Biochemist: How does an antibody grip a surface where greasy and aromatic side chains lie among charged and polar ones? That is the problem posed by this bacterial DUF3299 domain-containing protein.

The target sequence is: MSQFPQSLRAWNTPAFQTVLKQEIEQLDAGYLPLQRGLSSSSYVTDRPFQAMIISVNEEAGLIRAKAGIFYTGIIAGCSCADDPTPIDEQTEYCVIRFDIDSTTAEATVTLLEE

The starting antibody Fv is: VH: QVQLVQSGAEVKKPGSSVKVSCKASGYTFTSDGIHWVRQAPGQGLEWMGEIEPLFDKADYNQRFKGRVTITADESTSTAYMELSSLRSEDTAVYYCARESYSYSYAIDIWGQGTLVTVSS VL: DIVMTQTPLSLSVTPGQPASISCRSSQSFVNEFGQKLRHWYLQKPGQSPQLLIYEASNRASGVPDRFSGSGSGTDFTLKISRVEAEDVGVYYCMQIMLFSITFGQGTKLEIK

This is the structural model for those sequences.
Amino acid sequence: MSQFPQSLRAWNTPAFQTVLKQEIEQLDAGYLPLQRGLSSSSYVTDRPFQAMIISVNEEAGLIRAKAGIFYTGIIAGCSCADDPTPIDEQTEYCVIRFDIDSTTAEATVTLLEE
Amino acid sequence: QVQLVQSGAEVKKPGSSVKVSCKASGYTFTSDGIHWVRQAPGQGLEWMGEIEPLFDKADYNQRFKGRVTITADESTSTAYMELSSLRSEDTAVYYCARESYSYSYAIDIWGQGTLVTVSS
Amino acid sequence: DIVMTQTPLSLSVTPGQPASISCRSSQSFVNEFGQKLRHWYLQKPGQSPQLLIYEASNRASGVPDRFSGSGSGTDFTLKISRVEAEDVGVYYCMQIMLFSITFGQGTKLEIK
């Protein structure tokens, strides 16, 4: 279950966005909808991802944060013609919204199309 | 007044190690990341890695392939960079620098630099 | 890997004249976030680098208004409307991506 206790503790401080970025980056990538966020790759790699905070708002007991997620994917090889070096890792990018409950620090994660 | 103060210049032999310190003051040490960047004589800037002290998490430029270790000691507000298996091409000025929330993760404050000379 | 290419690599300017430095990324960023990841630094002779422009176009604290930045996509530009003697040094563009920071090669600015 995704929780952001350090971010909630840092809420309303100058450090909030730095703490949130770092706490997002501590998550297992499996908690993020990265596979659905791919633009050109077939599979998400097991390499680390990086988060950058785009915006933060507060609404009705929720902290809403948009983050850009930079990660890597690979294109699965085609089984047709010869493909001598089929797979390179590619940079991938998607935008994810985190809705953090300001009481419990529990969050929901939503992939944004733009 | 935010400051990063680094340890003094060092002369090292090939194959040895160097550990450079970076003492932070004027802000909450755990709130911002610390980066290490080097500059060989007459050359540009090369990023080496960073540490996020709150989570004790370091990330490295793969070009150094395990020769760099970056650590932080919260109790002394000091970050360290250790470079092992030194070569003559590691002669450079080594900077620590703070990643700032105020400038959207840009590096805003740099240490004064530490010259490390690697020679026989 | 992403390569940041600066042009020119060296610039000699008469005091009071404008200067322009370009930075080109080998890889395009998405528009809504690409500017956020782009910064400019000045390293004066004998000094550490200092932040000049952040997020492509915002001046850091204490930076004179003769400095401006612009750009999108792969192309970013730093302009100085009137070069002064204290502007001498090496200018670096920089970007952040995937736990990585990449600097351009630097542009040395000199006064004629």

Structural biologist: It has to cover the greasy parts without stranding polar groups away from water. All structures and binding changes here are computed, with no measurement to confirm them. Numbering runs sequentially along each chain, and antibody residues carry VH or VL. Initially, the VH loops lie mainly against the target's helices and the VL loops mainly against its strands. Each design is compared with the parent sequence, meaning the best so far.

Biochemist: Is VH Tyr101Asn likely to make the antibody stickier toward the target?

Structural biologist: No, likely less sticky. This CDR-H3 tyrosine rests against target Pro14 and Gln17, and with asparagine the antibody cannot be placed reliably. A short amide probably cannot replace the ring's broad surface.

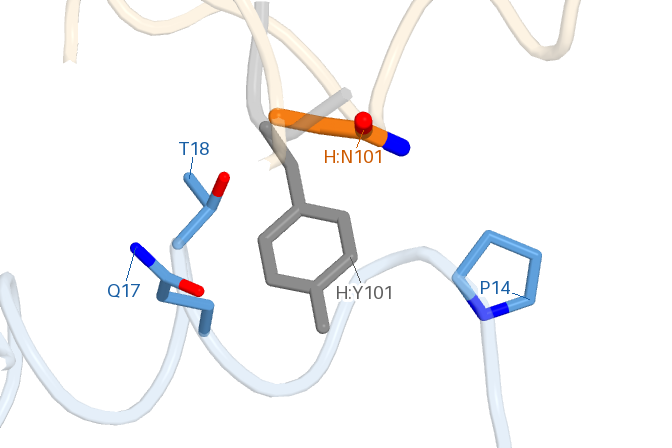
VH Tyr101Asn, with the old side chain gray, the new one orange, and target Pro14, Gln17 and Thr18 blue. These views use one predicted model apiece and draw its polar contacts as dashes; a bond that most other predictions lack is treated as absent in the text.

Biochemist: True or false: relative to the parent sequence, VL Glu32Asn/Ile96Asn/Phe99Val would favor binding.

Structural biologist: False; it is predicted to disfavor binding strongly. Removing the VL Glu32 charge near target Glu114 looks reasonable, and VL Ile96 only grazes target Gln50. But VL Phe99 in CDR-L3 covers target Glu25, Pro48, Phe49 and Gln50, a span valine probably cannot match. The new arrangement is uncertain, and no single mutation can be blamed.

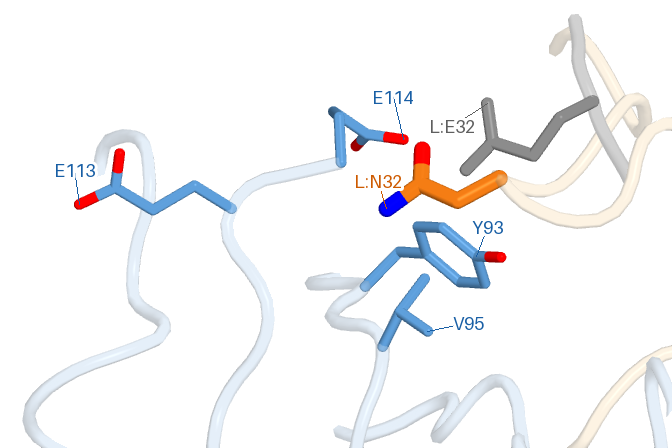
VL Glu32Asn overlaid on the parent complex, near target Tyr93, Val95 and Glu114.

Biochemist: Tell me what VH Ser31Ala does to affinity.

Structural biologist: It raises predicted affinity. The CDR-H1 serine only brushes target Ala15 and Thr18, whereas alanine sits against target Pro14 and has a backbone hydrogen bond with Thr18. A small nonpolar group seems to suit the start of this helix. Although VL Phe99 loses contact with target Phe49, this becomes the parent sequence.

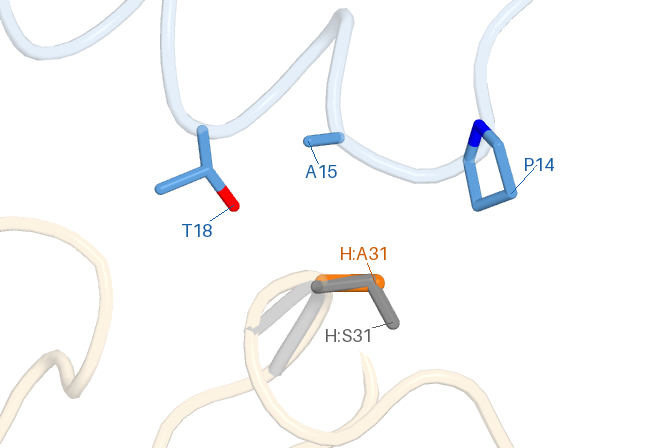
VH Ser31Ala beside target Pro14, Ala15 and Thr18, with the old antibody overlaid on the new complex.

Biochemist: Is VH Glu50Leu with VL Phe33Ser/Leu98Asp likely to make it stickier?

Structural biologist: No, likely far less sticky, with no trustworthy bound structure. VH Glu50 has no steady partner, but VL Phe33 lies against target Met52, Ile54, Gly68 and Tyr93, and VL Leu98 against target Phe70. Putting a carboxylate beside that ring while shedding hydrophobic surface may be costly.

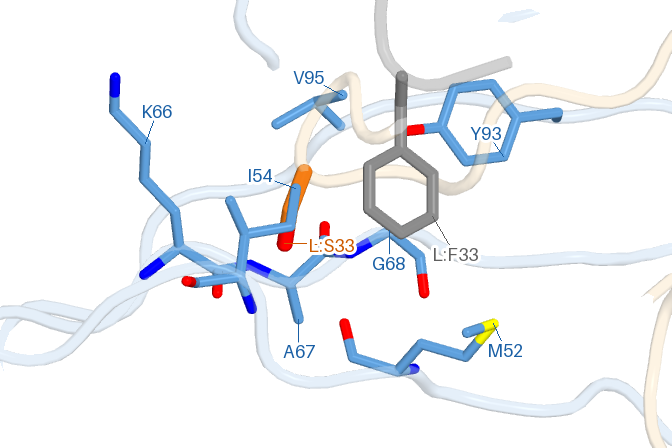
VL Phe33Ser overlaid on the parent complex, near target Met52, Ile54, Gly68 and Tyr93.

Biochemist: True or false: VH Asp32Tyr with VL Asn31His/Lys36Arg would favor binding.

Structural biologist: True, as predicted here, and all three carry forward. In CDR-L1, VL His31 keeps the asparagine's contact with target Tyr93 and adds Val95, plausibly because a ring covers more of the strand. VH Tyr32 skims target Thr18, where aspartate had no steady contact. On the other hand, VL Arg36 touches target Ile54 less than lysine did, and VL Phe33 leaves target Met52. The credit cannot be divided.

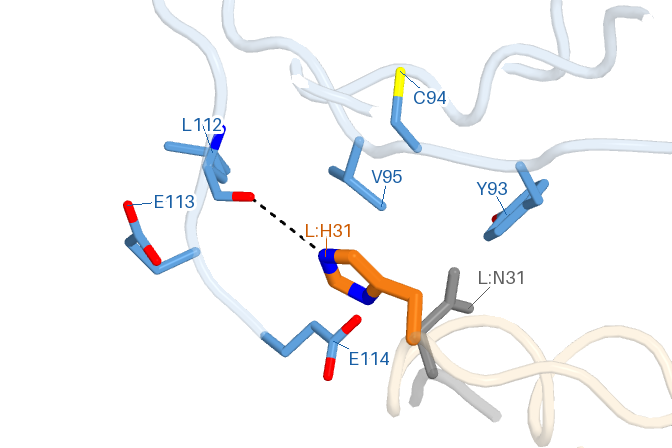
VL Asn31His with target Tyr93, Val95 and Glu114.

Biochemist: What does VH Phe55Tyr with VL Leu98Pro do to affinity?

Structural biologist: It lowers predicted affinity. Either ring at VH 55, in CDR-H2, meets target Thr18, Val19 and Gln22, and the proline adds target Gln50 and Met52 to the leucine's Phe70 contact. However, VL Phe99 loses target Pro48 and its backbone hydrogen bond to Gln50, VL Phe29 loses target Tyr93, and VH Lys57 approaches the like-charged target Lys21. These indirect costs may outweigh the gains.

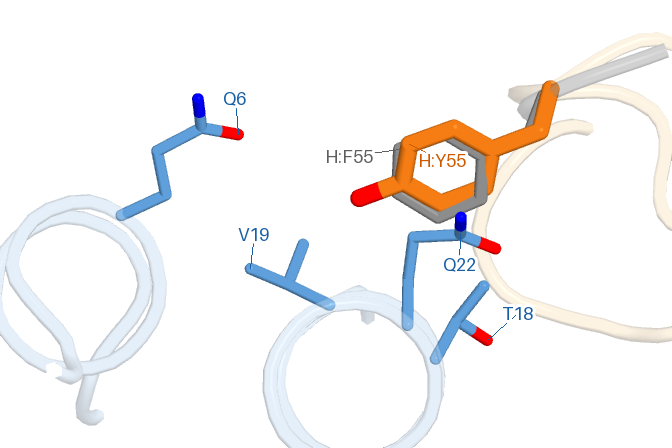
VH Phe55Tyr with target Thr18, Val19 and Gln22.

Biochemist: Would VH Phe55Arg with VL Phe33Val make it stickier?

Structural biologist: No, likely much less sticky. Arginine gives up target Thr18 and Val19 and pairs with Glu25, but it sits near the positive target Lys21, and VH Lys57 loses its own salt bridge to that glutamate. Packing seems to be spent merely to swap bridges. VL Val33 meanwhile touches target Tyr93 instead of Ile54 and Val95.

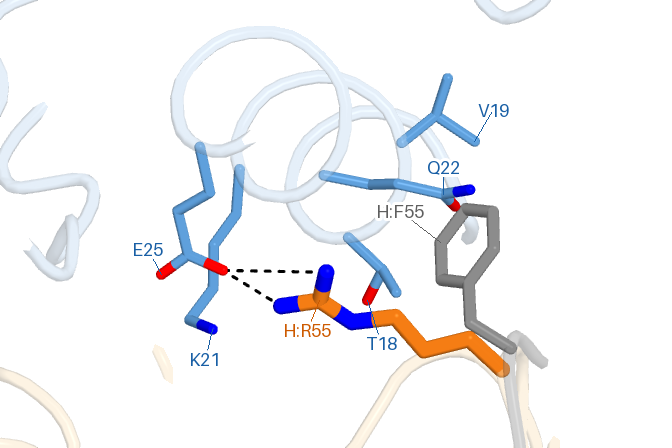
VH Phe55Arg with target Lys21, Gln22 and Glu25.

Biochemist: True or false: VL Phe33Ser/Met97Gly would favor binding.

Structural biologist: True, in the prediction, and both join the parent sequence. VL Ser33 trades the ring's contacts with target Ile54 and Val95 for a hydrogen bond to Tyr93, which may be the gain. VL 97 only grazes target Gln50 and Phe70 either way, so contacts reveal no role for glycine. The same serine appeared in an earlier losing design, showing how companions can obscure a mutation's effect.

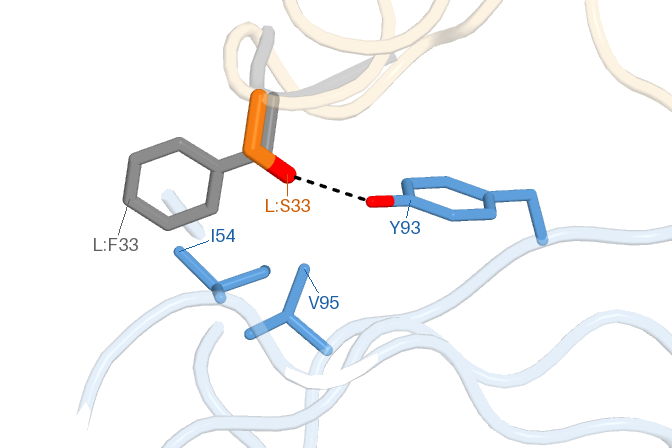
VL Phe33Ser with target Ile54, Tyr93 and Val95.

Biochemist: Tell me what VH Phe55Arg with VL Leu98Tyr/Phe99Trp does to affinity.

Structural biologist: It lowers modelled affinity sharply. VL Tyr98 keeps target Phe70 and adds a hydrogen bond to the Pro48 backbone, while VL Trp99 holds target Gln50 but exchanges Pro48 for Glu25. The arginine again abandons target Thr18 and Val19, nears Lys21, and takes over the salt bridge from VH Lys57. That repetition makes it a suspect, though it is not tested alone.

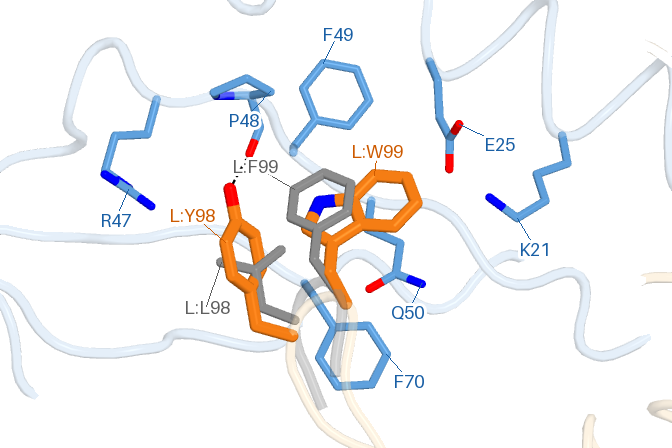
VL Leu98Tyr/Phe99Trp with target Glu25, Pro48, Gln50 and Phe70.

Biochemist: Is VH Tyr105Met with VL Arg36Tyr/Phe99Ile likely to be stickier?

Structural biologist: No, likely far less sticky, and its position on the target is unresolved. In the parent sequence, VH Tyr105 lies against target Met52 and Ile53 and hydrogen bonds to the Ile53 backbone. Methionine lacks both the ring and the hydroxyl. The contacts of VL Arg36 with target Ile54, and VL Phe99 with target Pro48 and Gln50, may suffer too.

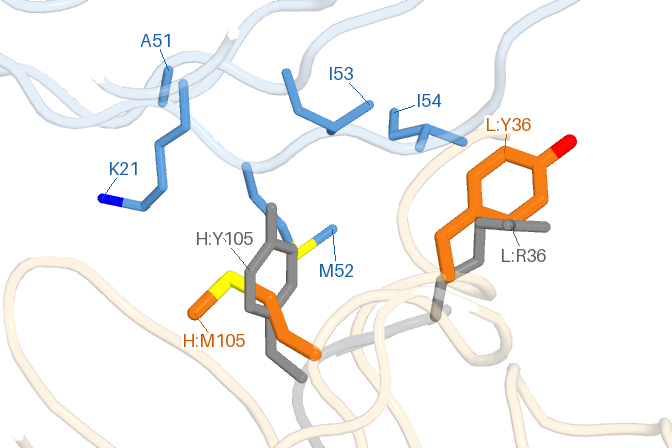
VH Tyr105Met and VL Arg36Tyr with target Met52, Ile53 and Ile54.

Biochemist: True or false: VH Phe55Tyr with VL Ser33Thr/Arg36Leu would favor binding.

Structural biologist: False; it is expected to disfavor binding greatly. VH Tyr55 keeps target Val19 and Gln22 but loses Thr18, and VL Leu36 no longer holds target Ile54. VL Thr33 loses the hydrogen bond to target Tyr93 despite retaining a hydroxyl, perhaps because branching changes its orientation. Even conservative mutations can shed contacts.

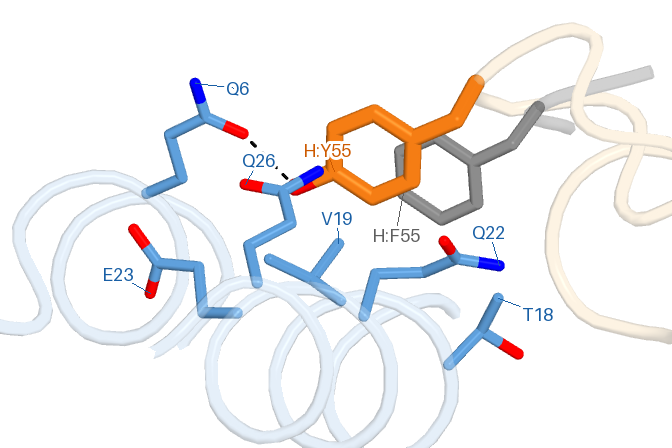
VH Phe55Tyr with target Thr18, Val19, Gln22 and Glu23.

Biochemist: What happens to affinity with VH Ala31Met/Tyr105His and VL Phe99Asn?

Structural biologist: Predicted affinity falls steeply, and no dependable complex emerges. Methionine may crowd the spot VH Ala31 occupies by target Pro14 and Thr18. Histidine may be too short for the bond from VH Tyr105 to target Ile53, and asparagine removes the VL Phe99 ring from target Pro48 and Gln50. Any of these could contribute.

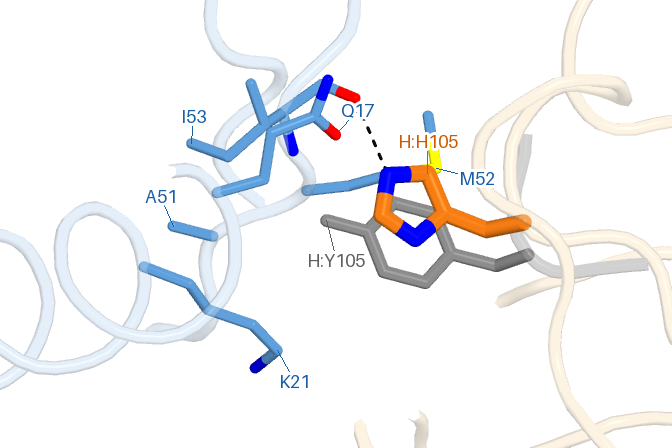
VH Tyr105His with target Lys21, Met52 and Ile53.

Biochemist: Is VL Gly34Leu/Gly97Met likely to make it stickier?

Structural biologist: No, likely less sticky. VL Leu34 reaches target Phe70 and Tyr93, where glycine only brushed Tyr93, but the restored VL Met97 finds no steady partner. Elsewhere, VL Phe29 loses target Phe70, VH Tyr105 loses its packing against target Ile53, and VH Thr28 loses target Pro14. The added bulk may shift the antibody's seating.

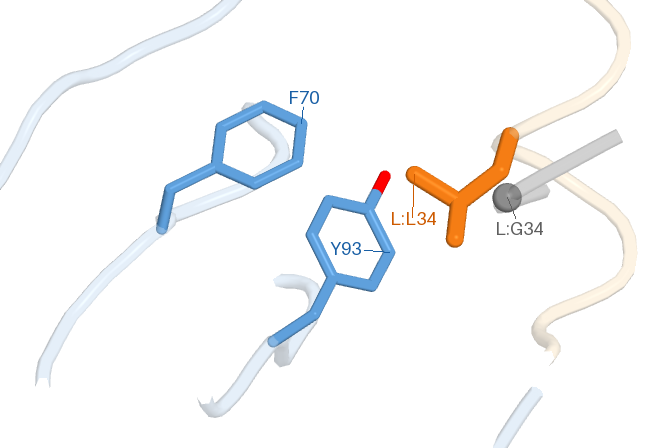
VL Gly34Leu with target Phe70 and Tyr93.

Biochemist: True or false: VH Ser104Leu with VL Gly34Ala/Leu98Pro would favor binding.

Structural biologist: True, by prediction, and this becomes the parent sequence. VH Leu104 gives CDR-H3 a hydrophobic contact with target Ile54 where serine had no steady partner. VL Ala34 settles against target Tyr93, and VL Pro98 keeps target Phe70 while adding Thr91. VL Ser33 also gains target Ile54, and VL Phe99 regains target Phe49. Nonpolar groups seem to fill gaps, although VH Leu54 loosens from target Thr18. The proline also featured in a losing design, so its own value is uncertain.

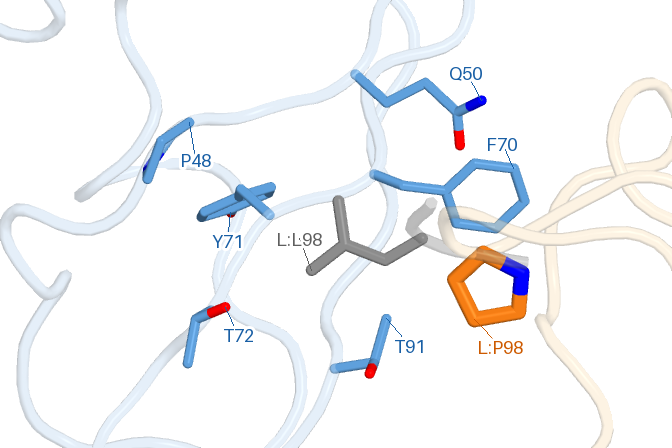
VL Leu98Pro with target Gln50, Phe70 and Thr91.

Biochemist: Tell me what VH Tyr105Gln with VL Pro98Gly/Phe99Ile does to affinity.

Structural biologist: It greatly lowers computed affinity. VH Gln105 keeps target Met52 but loses Ile53, hydrogen bond included. VL Gly98 loses target Thr91 and scarcely reaches Phe70. VL Ile99 retains the backbone bond to target Gln50 but drops Phe49 and Phe70. That bond apparently cannot make up for so much missing side-chain surface.

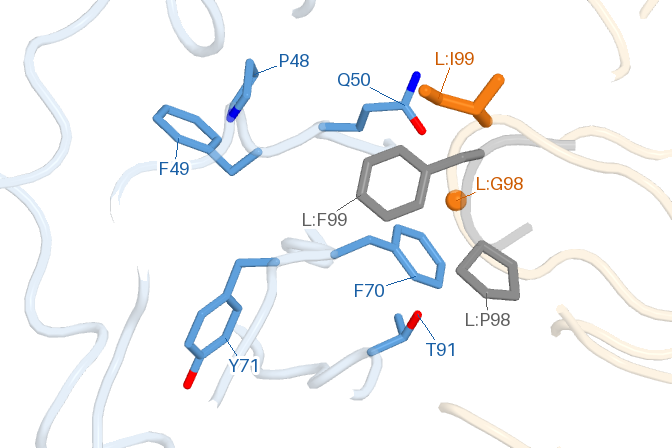
VL Pro98Gly/Phe99Ile with target Phe49, Gln50, Phe70 and Thr91.

Biochemist: Would VH Leu54Val with VL Ser33Val/Phe99Tyr be stickier?

Structural biologist: No, likely much less sticky. VH Val54 meets target Thr18 more fully than leucine does, but VL Val33, while still touching target Ile54, has no hydroxyl for Tyr93. VL Tyr99 keeps the backbone bond to target Gln50 and bonds to the Pro48 backbone, yet stops packing against Phe49, Gln50 and Phe70. VH Leu104 also leaves target Ile54. The new hydrogen bond seems poor compensation.

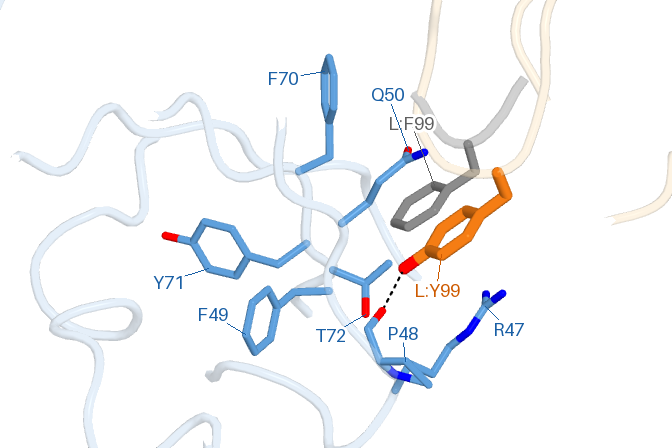
VL Phe99Tyr with target Pro48, Phe49, Gln50 and Phe70.

Biochemist: True or false: VH Thr30Arg/Tyr101Glu with VL Arg36Gln would favor binding.

Structural biologist: False; predicted binding is far weaker. VH Tyr101 lies along target Gln17 and Thr18 and hydrogen bonds to the latter, while glutamate holds neither. VH Arg30 loses a faint contact with target Thr18, and VL 36 stays marginal at target Ile54. VL Ser33 and VL Ala34 also slip from target Ile54 and Tyr93, respectively. Given the earlier asparagine result, losing the ring probably contributes.

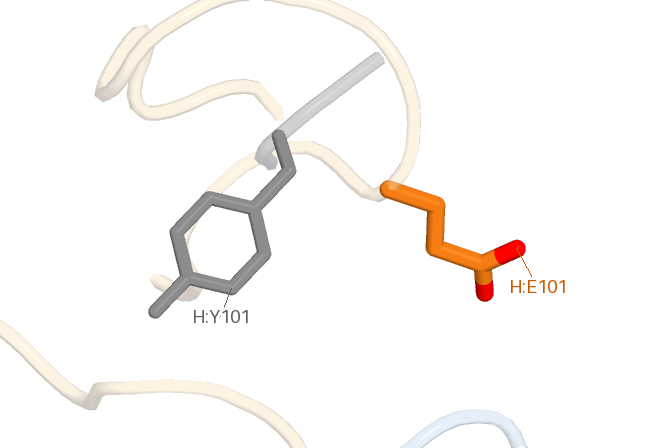
VH Tyr101Glu, with the old antibody overlaid on the new complex and no target residue near enough to draw.

Biochemist: Which design comes out best overall?

Structural biologist: The one combining VH Ser31Ala/Asp32Tyr/Ser104Leu with VL Asn31His/Phe33Ser/Gly34Ala/Lys36Arg/Met97Gly/Leu98Pro. It is predicted to bind far better than the start, with a confidently modelled interface.

Its sequence is: VH: QVQLVQSGAEVKKPGSSVKVSCKASGYTFTAYGIHWVRQAPGQGLEWMGEIEPLFDKADYNQRFKGRVTITADESTSTAYMELSSLRSEDTAVYYCARESYSYLYAIDIWGQGTLVTVSS VL: DIVMTQTPLSLSVTPGQPASISCRSSQSFVHESAQRLRHWYLQKPGQSPQLLIYEASNRASGVPDRFSGSGSGTDFTLKISRVEAEDVGVYYCMQIGPFSITFGQGTKLEIK

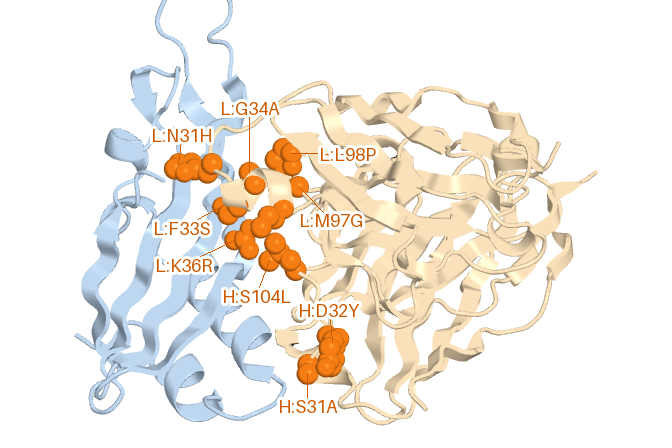
The whole final complex, with the target pale blue, the antibody pale orange, and side chains that differ from the start as orange spheres.

Biochemist: So what does this target want from a binder?

Structural biologist: Along the target helix around Thr18, the predictions favor a small alanine at VH 31, phenylalanine at VH 55 and tyrosine at VH 101, with VH Lys57 pairing with target Glu25. On the strands, they favor VH Leu104 against target Ile54, VH Tyr105 offering ring and hydroxyl to target Met52 and Ile53, and VL Pro98 and VL Phe99 around target Phe70, with the backbone bond to Gln50 intact. Around target Tyr93, they favor rings at VL 29 and 31, a hydrogen-bonding serine at VL 33 and a small residue at VL 34.

They disfavor designs that replace VH Tyr101, VH Tyr105 or VL Phe99, put arginine near target Lys21, or add a hydroxyl to VH Phe55. Only VH 31 and 101 are tested singly, so the other preferences are inferred from combinations and contacts. Broadly, the predictions favor keeping those aromatic anchors and making modest additions around them.